# A helical minibinder against ribosomal RNA large subunit methyltransferase H

The binder covered a mostly helical surface of ribosomal RNA large subunit methyltransferase H from a Candidatus Saccharibacteria bacterium, where exposed leucines, isoleucines and aromatic rings lay among charged side chains.

Target sequence: MTITILSVGARPKAETATLLNDFLKRLPKHIRVNWQFIKHGNGTPEVSKQQEAELILRAIPAKTKVILLDEQGKQLSSPELARTVFGKADDVCFIIGGAYGVSKIVQDRAELVWSLGKLVYPHQLVRIIIAEQLYRAHSIHIGHPYHHA

The 71-residue minibinder laid two helices and an N-terminal loop across this surface.

Starting design: QNGFEPMSLEEYERILRRAAAVIYREEKEEREEEGMEEEEIEEEMEELRPLLTAVEKELFREYAEWYNDRQ

Backbone model:
């Protein structure tokens, strides 16, 4: 299975990239994690979000479950995340929006909207949290029988 | 089960602490490169520090609960 993470903003610096890999390298080889970094928009919030939406929608892989990160979304327990991501062999695409979030057209494309909480996090921290949550969700998935829950 | 060996609590905590330190440094360096006043940088970094601590504590607490309950 392939997990794609579309993240608006610059590529991580070397040390941050190493930290992301510290979690993700522990995933088995048949689970591939593919980061794509989307150029942030410019101008007013609405113009910026529209520019980003065009790039995001083009980058979403075919036939993938789209999970949007948004503070207005649903908070998920680690077992819920494990079932959502690893419960089926479907490919998954996470979207981390820019400074103003995402436009409605991106929101409407999402099958699930996931909240990490109500606080505003630095972008690199959001990326690290997702890497950690994928590691934990996978650990729960293979450490517990989820096939009938 | 399945030969699975999760990260020890010590290793997991070490990675989280390193992540917090790296983010703190990168956020500070970015503000310095933008030419922000030293006093303003200190104020913003003092706001960031408790956020990083809270995230580290929450993630560790949830992982430790799972780690201790796994069988």
């Amino acid at each position: 299975m392939t997990i794609t993470i579309l993240s608006v903003g610059a590529r991580p610096k070397a040390e941050t990239a190493t930290l992301l890999n510290d979690f993700l390298k522990r995933l088995p080889k048949h689970i591939r994690v593919n980061w794509q970094f989307i150029k942030h928009g410019n101008g007013t919030p609405e113009v910026s979000k529209q520019q980003e939406a065009e790039l995001i929608l083009r980058a979403i892989p075919a036939k993938t479950k789209v999970i949007l990160l948004d503070e207005q979304g649903k908070q998920l327990s680690s077992p819920e995340l494990a079932r959502t991501v690893f419960g089926k062999a479907d490919d998954v695409c996470f979207i981390i929006g820019g400074a103003y979030g995402v436009s409605k057209i991106v929101q409407d494309r999402a099958e699930l909207v996931w909240s990490l909480g109500k606080l505003v996090y630095p972008h690199q921290l959001v990326r690290i949290i997702i890497a950690e949550q994928l590691y934990r969700a996978h650990s729960i998935h293979i450490g517990h029988p989820y096939h009938h829950a | 089960q399945n030969g699975f060996e999760p990260m020890s609590l010590e290793e997991y905590e070490r990675i989280l602490r390193r992540a917090a330190a790296v983010i703190y440094r990168e956020e500070k360096e970015e503000r310095e490169e933008e030419g922000m006043e030293e006093e303003e940088i200190e104020e913003e970094m003092e706001e960031l520090r408790p956020l990083l601590t809270a995230v580290e504590k929450e993630l560790f607490r949830e992982y430790a609960e799972w780690y201790n309950d796994r069988q």

All structures were models, and the effects on binding were computed from them rather than measured. Each variant was made from the best design so far, called the reference, and compared with it.

## The N-terminal loop and the first helix

The first variant combined F4->Y with R70->W. Binder F4, in the loop, rested against target S139 and I142, while R70, near the end of helix 2, had no stable partner. With these changes, the binder formed a far stronger predicted interaction than the starting design, and the variant became the reference. Y4 kept the packing and added a hydrogen bond to target S139, while W70 found no lasting contact. The hydroxyl was the likelier explanation, though neither change was tested alone.

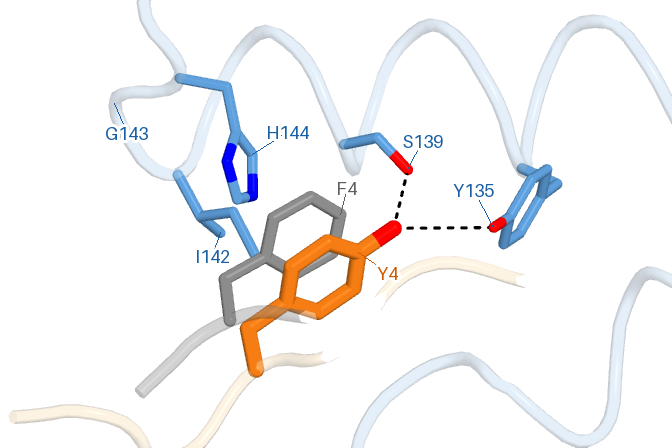
F4->Y beside target S139 and I142, with the old side chain in gray, the new one in orange and target residues in blue. Each close-up shows one of several predicted models, with close polar atoms joined by dashes; the text follows the consensus of the predictions, so the two can differ.

Next came R18->F and E33->D in helix 1. Binder R18 formed a salt bridge with target E15 and lay against L19, while E33 only grazed target K13. My read from the models was probably a large loss in affinity. F18 still reached target L19 but could not pair with E15, and D33 had no stable contact. I suspected the missing charge pair.

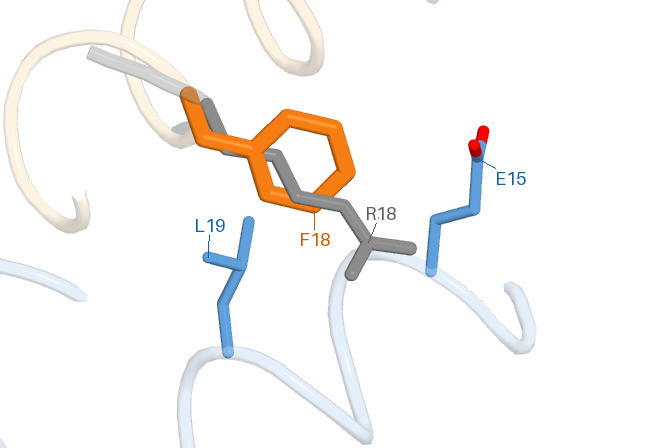
R18->F beside target E15 and L19.

Y12->A was paired with R18->Y, another replacement of that arginine. Binder Y12 sat against target F23 and E132 and hydrogen-bonded to E132 and R136. Introducing both gave a steep decline in predicted binding. A12 held none of those contacts, and Y18 kept only target L19. Removing a ring that both packed and hydrogen-bonded was probably costly, as the lost salt bridge may have been.

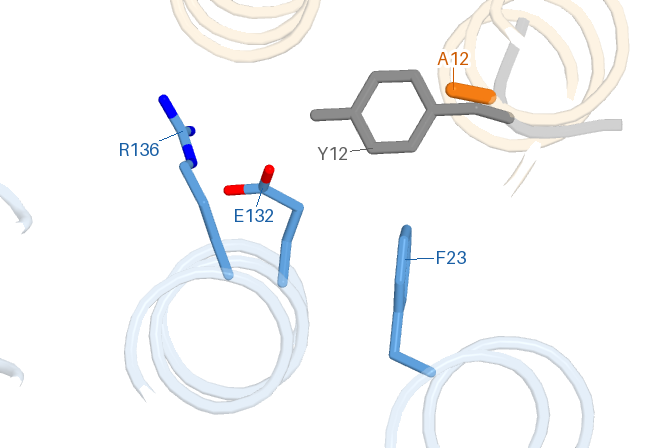
Y12->A beside target F23, E132 and R136.

## The second helix and its neighbors

Y63->D and W66->T replaced two aromatics on helix 2. Binder Y63 packed against and hydrogen-bonded to target Y135, and W66 covered target S139 and I140. The modelled interaction was far weaker than the reference's. The binder shifted, with D63 unengaged, T66 against target H148, and the salt bridge from binder E62 to target R136 gone. One or both rings apparently helped seat the helix.

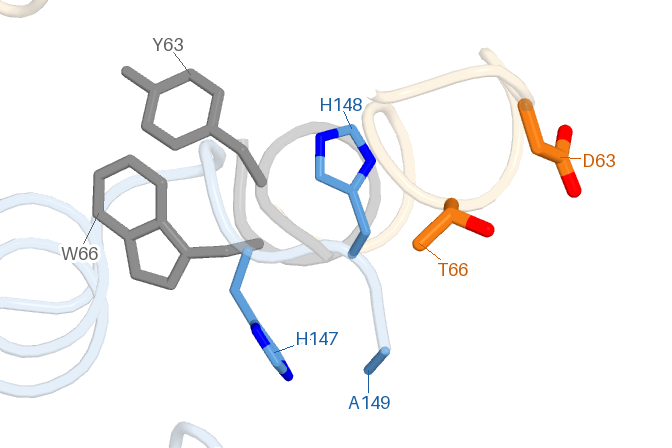
W66->T and Y63->D near target H147, H148 and A149, with the old binder laid onto the new pose.

E62->N altered the binder's side of that salt bridge, and W70->L changed a residue without a stable partner. I read the prediction as a probable loss in affinity. N62 only brushed target R136, as L70 did target G143, suggesting that a shorter, neutral amide was a poor substitute for glutamate opposite the arginine.

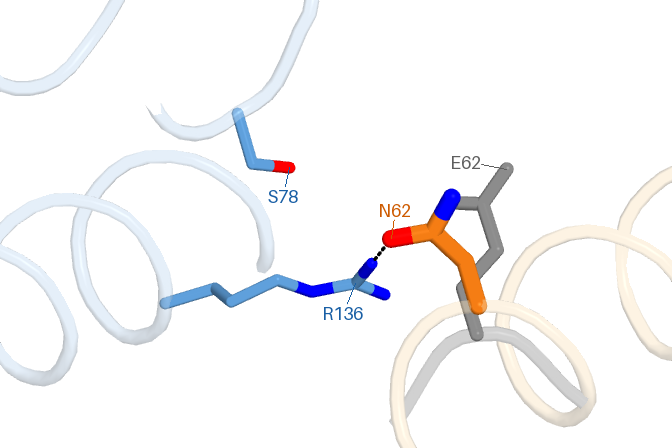
E62->N near target S78 and R136.

R25->E reversed a helix 1 charge paired with target E15, while L51->I reshaped a helix 2 residue lying on target L119 and Y121. Together they gave no real shift in predicted binding, and neither was kept. E25 lost the bridge, I51 retained both contacts, and binder L59 gained packing against target E132. Either that bridge mattered little or packing offset its loss.

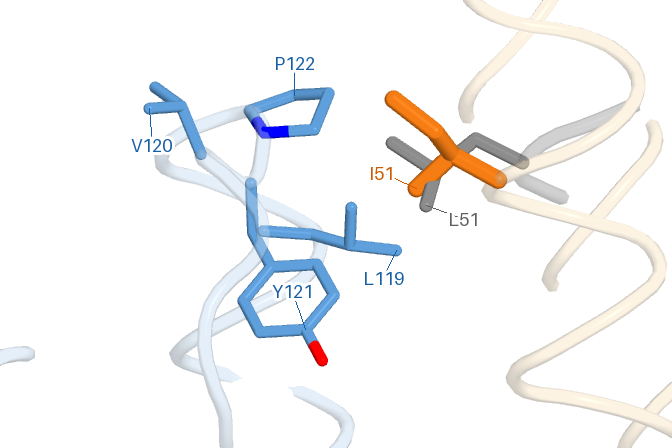
L51->I beside target L119, V120, Y121 and P122.

E29->Q came with Y63->V. Binder E29 formed a salt bridge with target K13, and Y63 was the ring on target Y135. Carrying both, the binder was predicted to interact far more weakly than the reference. Q29 still hydrogen-bonded to target K13, but V63 made no lasting contact, and binder Y12 and L59 lost their hydrogen bonds to target R136. Loss of the tyrosine again seemed the likelier cause.

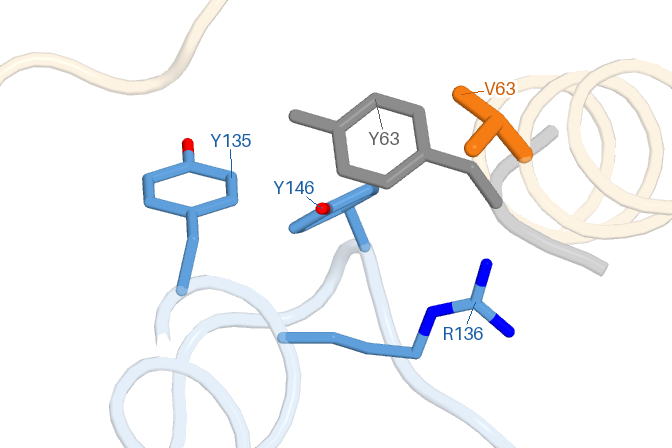
Y63->V near target Y135, R136 and Y146.

Y4->L replaced the loop ring on target S139 and I142, and L52->V shortened a side chain resting on target L125. Here the models pointed to a probable loss in affinity. L4 exchanged the ring's contacts for a backbone hydrogen bond with target H144, and V52 scarcely reached target L125. Thinner packing at either site could have been responsible.

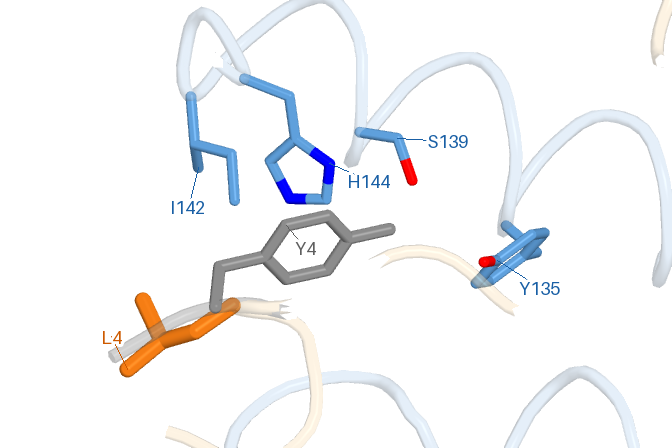
Y4->L near target S139, I142 and H144.

## The edge around target T16 and the adjoining helical face

E26->T was tried with L59->F. Binder E26 lay along target K13 and hydrogen-bonded to T16, while L59 made a backbone hydrogen bond with target R136. The pair brought a large decline in computed binding. T26 hardly reached target T16. F59 packed against target I129 and E132, but binder A19 and V55 lost contact with target I128 and L125, respectively. Threonine may have been too short, or the ring may have unsettled nearby packing.

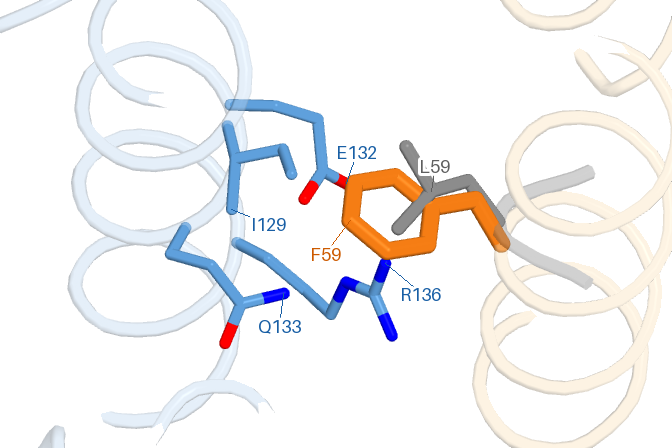
L59->F beside target I129, E132 and R136.

E26->S and E62->Y replaced the glutamates facing target T16 and R136. The resulting interaction was predicted to be much weaker than the reference's. S26 only skimmed target T16 and Q124, and Y62 did the same at R136. Binder R18 also swapped target E15 and L19 for D22. Two weakened polar anchors offered a plausible explanation.

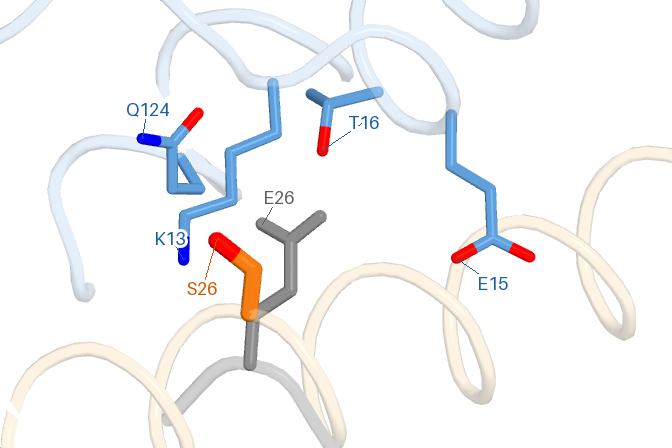
E26->S near target K13, T16 and Q124.

I15->V trimmed a binder residue packed against target D22 and F23, and E33->M replaced one grazing target K13. My reading of the prediction was probably a large drop in affinity. V15 kept only target F23, M33 found no partner, and binder R18 lost its bridge to target E15. The extra carbon of isoleucine may have helped position helix 1.

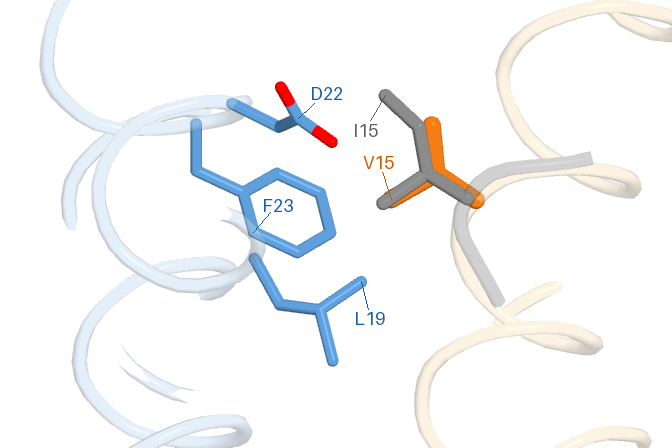
I15->V beside target L19, D22 and F23.

E33->Q changed the same peripheral glutamate, alongside L48->R, where the binder's leucine rested on target P122. Introducing them sent predicted binding sharply down. R48 still touched the proline and Q33 had no stable contact, so the contacts did not explain the result well. A charge on a nonpolar patch was one possibility.

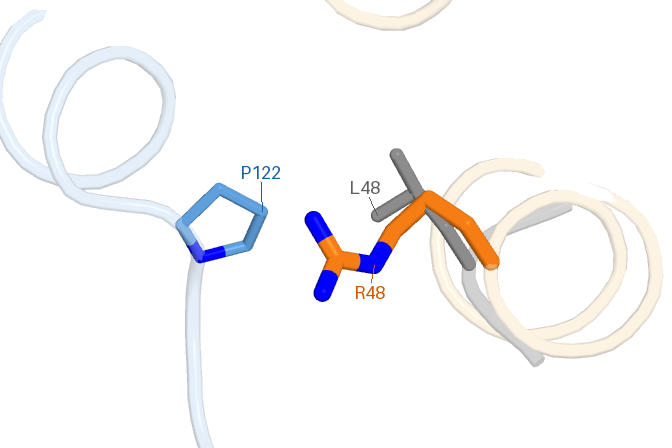
L48->R beside target P122.

E26->K and E27->Y changed adjacent binder glutamates, the first touching target K13 and T16, the second target P122. With both, the predicted interaction fell far below the reference's. The binder could not be placed reliably, leaving no new contacts to interpret. Repulsion between K26 and target K13 was only a guess.

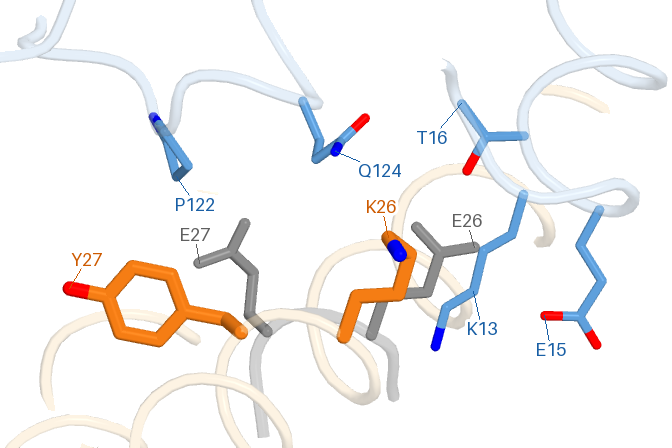
E26->K and E27->Y, with target K13, T16 and P122.

E26->D shortened the acid facing target K13 and T16, while E62->F replaced the one paired with target R136. I took the models to indicate a probable large loss in affinity. Both new residues made only glancing contact with those partners. Charge without reach seemed insufficient at position 26, although the lost bridge at 62 confounded the comparison.

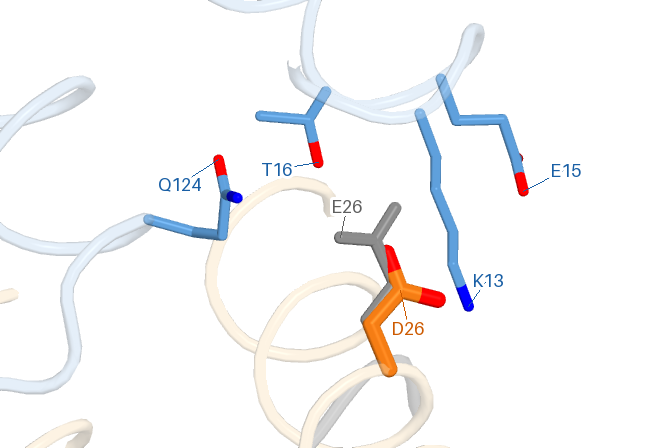
E26->D near target K13 and T16.

I23->V trimmed a binder residue lying on target L125 and I128, and E26->Q neutralized the glutamate at target K13 and T16. Introducing the pair improved predicted binding, and this variant became the reference. V23 packed against target P122 and L125, while Q26 kept both of the glutamate's contacts. Length and hydrogen bonding seemed to matter more than negative charge at 26, though the gain could have come from valine.

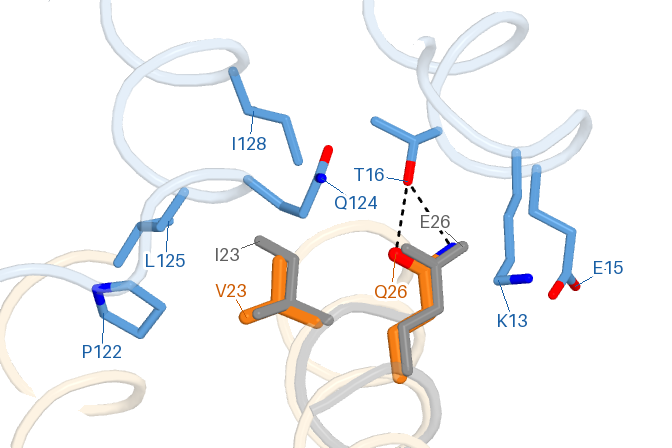
E26->Q and I23->V near target K13, T16, P122, L125 and I128.

## The surface around target R136

On that background came L59->M and W66->L. Binder L59 had its backbone hydrogen bond with target R136, and W66 lay over target S139 and I140. Carrying both, the binder formed a stronger predicted interaction than the reference, and both were kept. M59 packed against target E132, L66 against R136 and I140, and binder W70 now reached target S139. Binder E5 also gained a backbone hydrogen bond with target R26. Flexible methionine and a smaller residue at 66 may have let the helix settle differently.

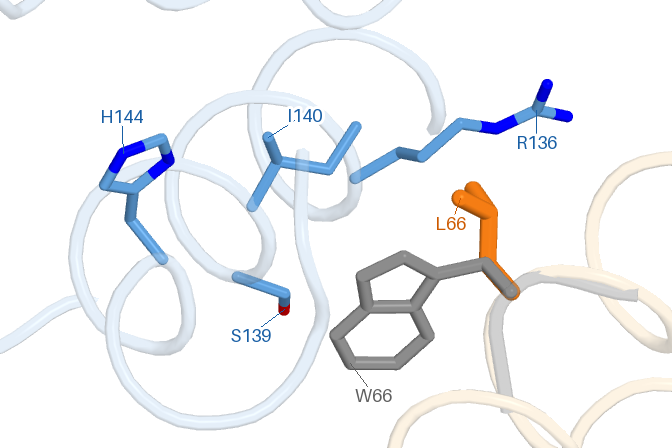
W66->L beside target R136, S139 and I140.

## The whole interface

That variant was the best overall, with predicted binding far better than the start and a confidently modelled interface. It carried F4->Y, I23->V, E26->Q, L59->M, W66->L and R70->W.

Final design: QNGYEPMSLEEYERILRRAAAVVYRQEKEEREEEGMEEEEIEEEMEELRPLLTAVEKEMFREYAELYNDWQ

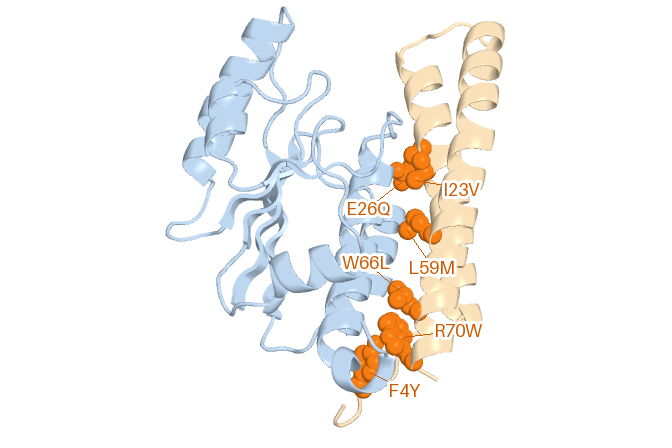
The final complex, with the target in pale blue, the binder in pale orange and side chains that differ from the start as orange spheres.

Because changes came in pairs, the preferences of single positions remained inferences. The predictions favored tyrosines that both packed and hydrogen-bonded at binder positions 4, 12 and 63, facing target S139, E132 and Y135, respectively. They favored complementary charges at binder R18 and E62, opposite target E15 and R136, and a side chain of glutamine or glutamate length at 26 to reach target T16. Nonpolar packing was best served by binder I15, L48 and L52, with V23 alongside Q26 and M59 alongside L66.

The predictions argued against stripping those tyrosines of their rings, replacing the charges at 18 or 62 with aromatics, shortening 15 or 26, and placing a positive charge at 26 or 48.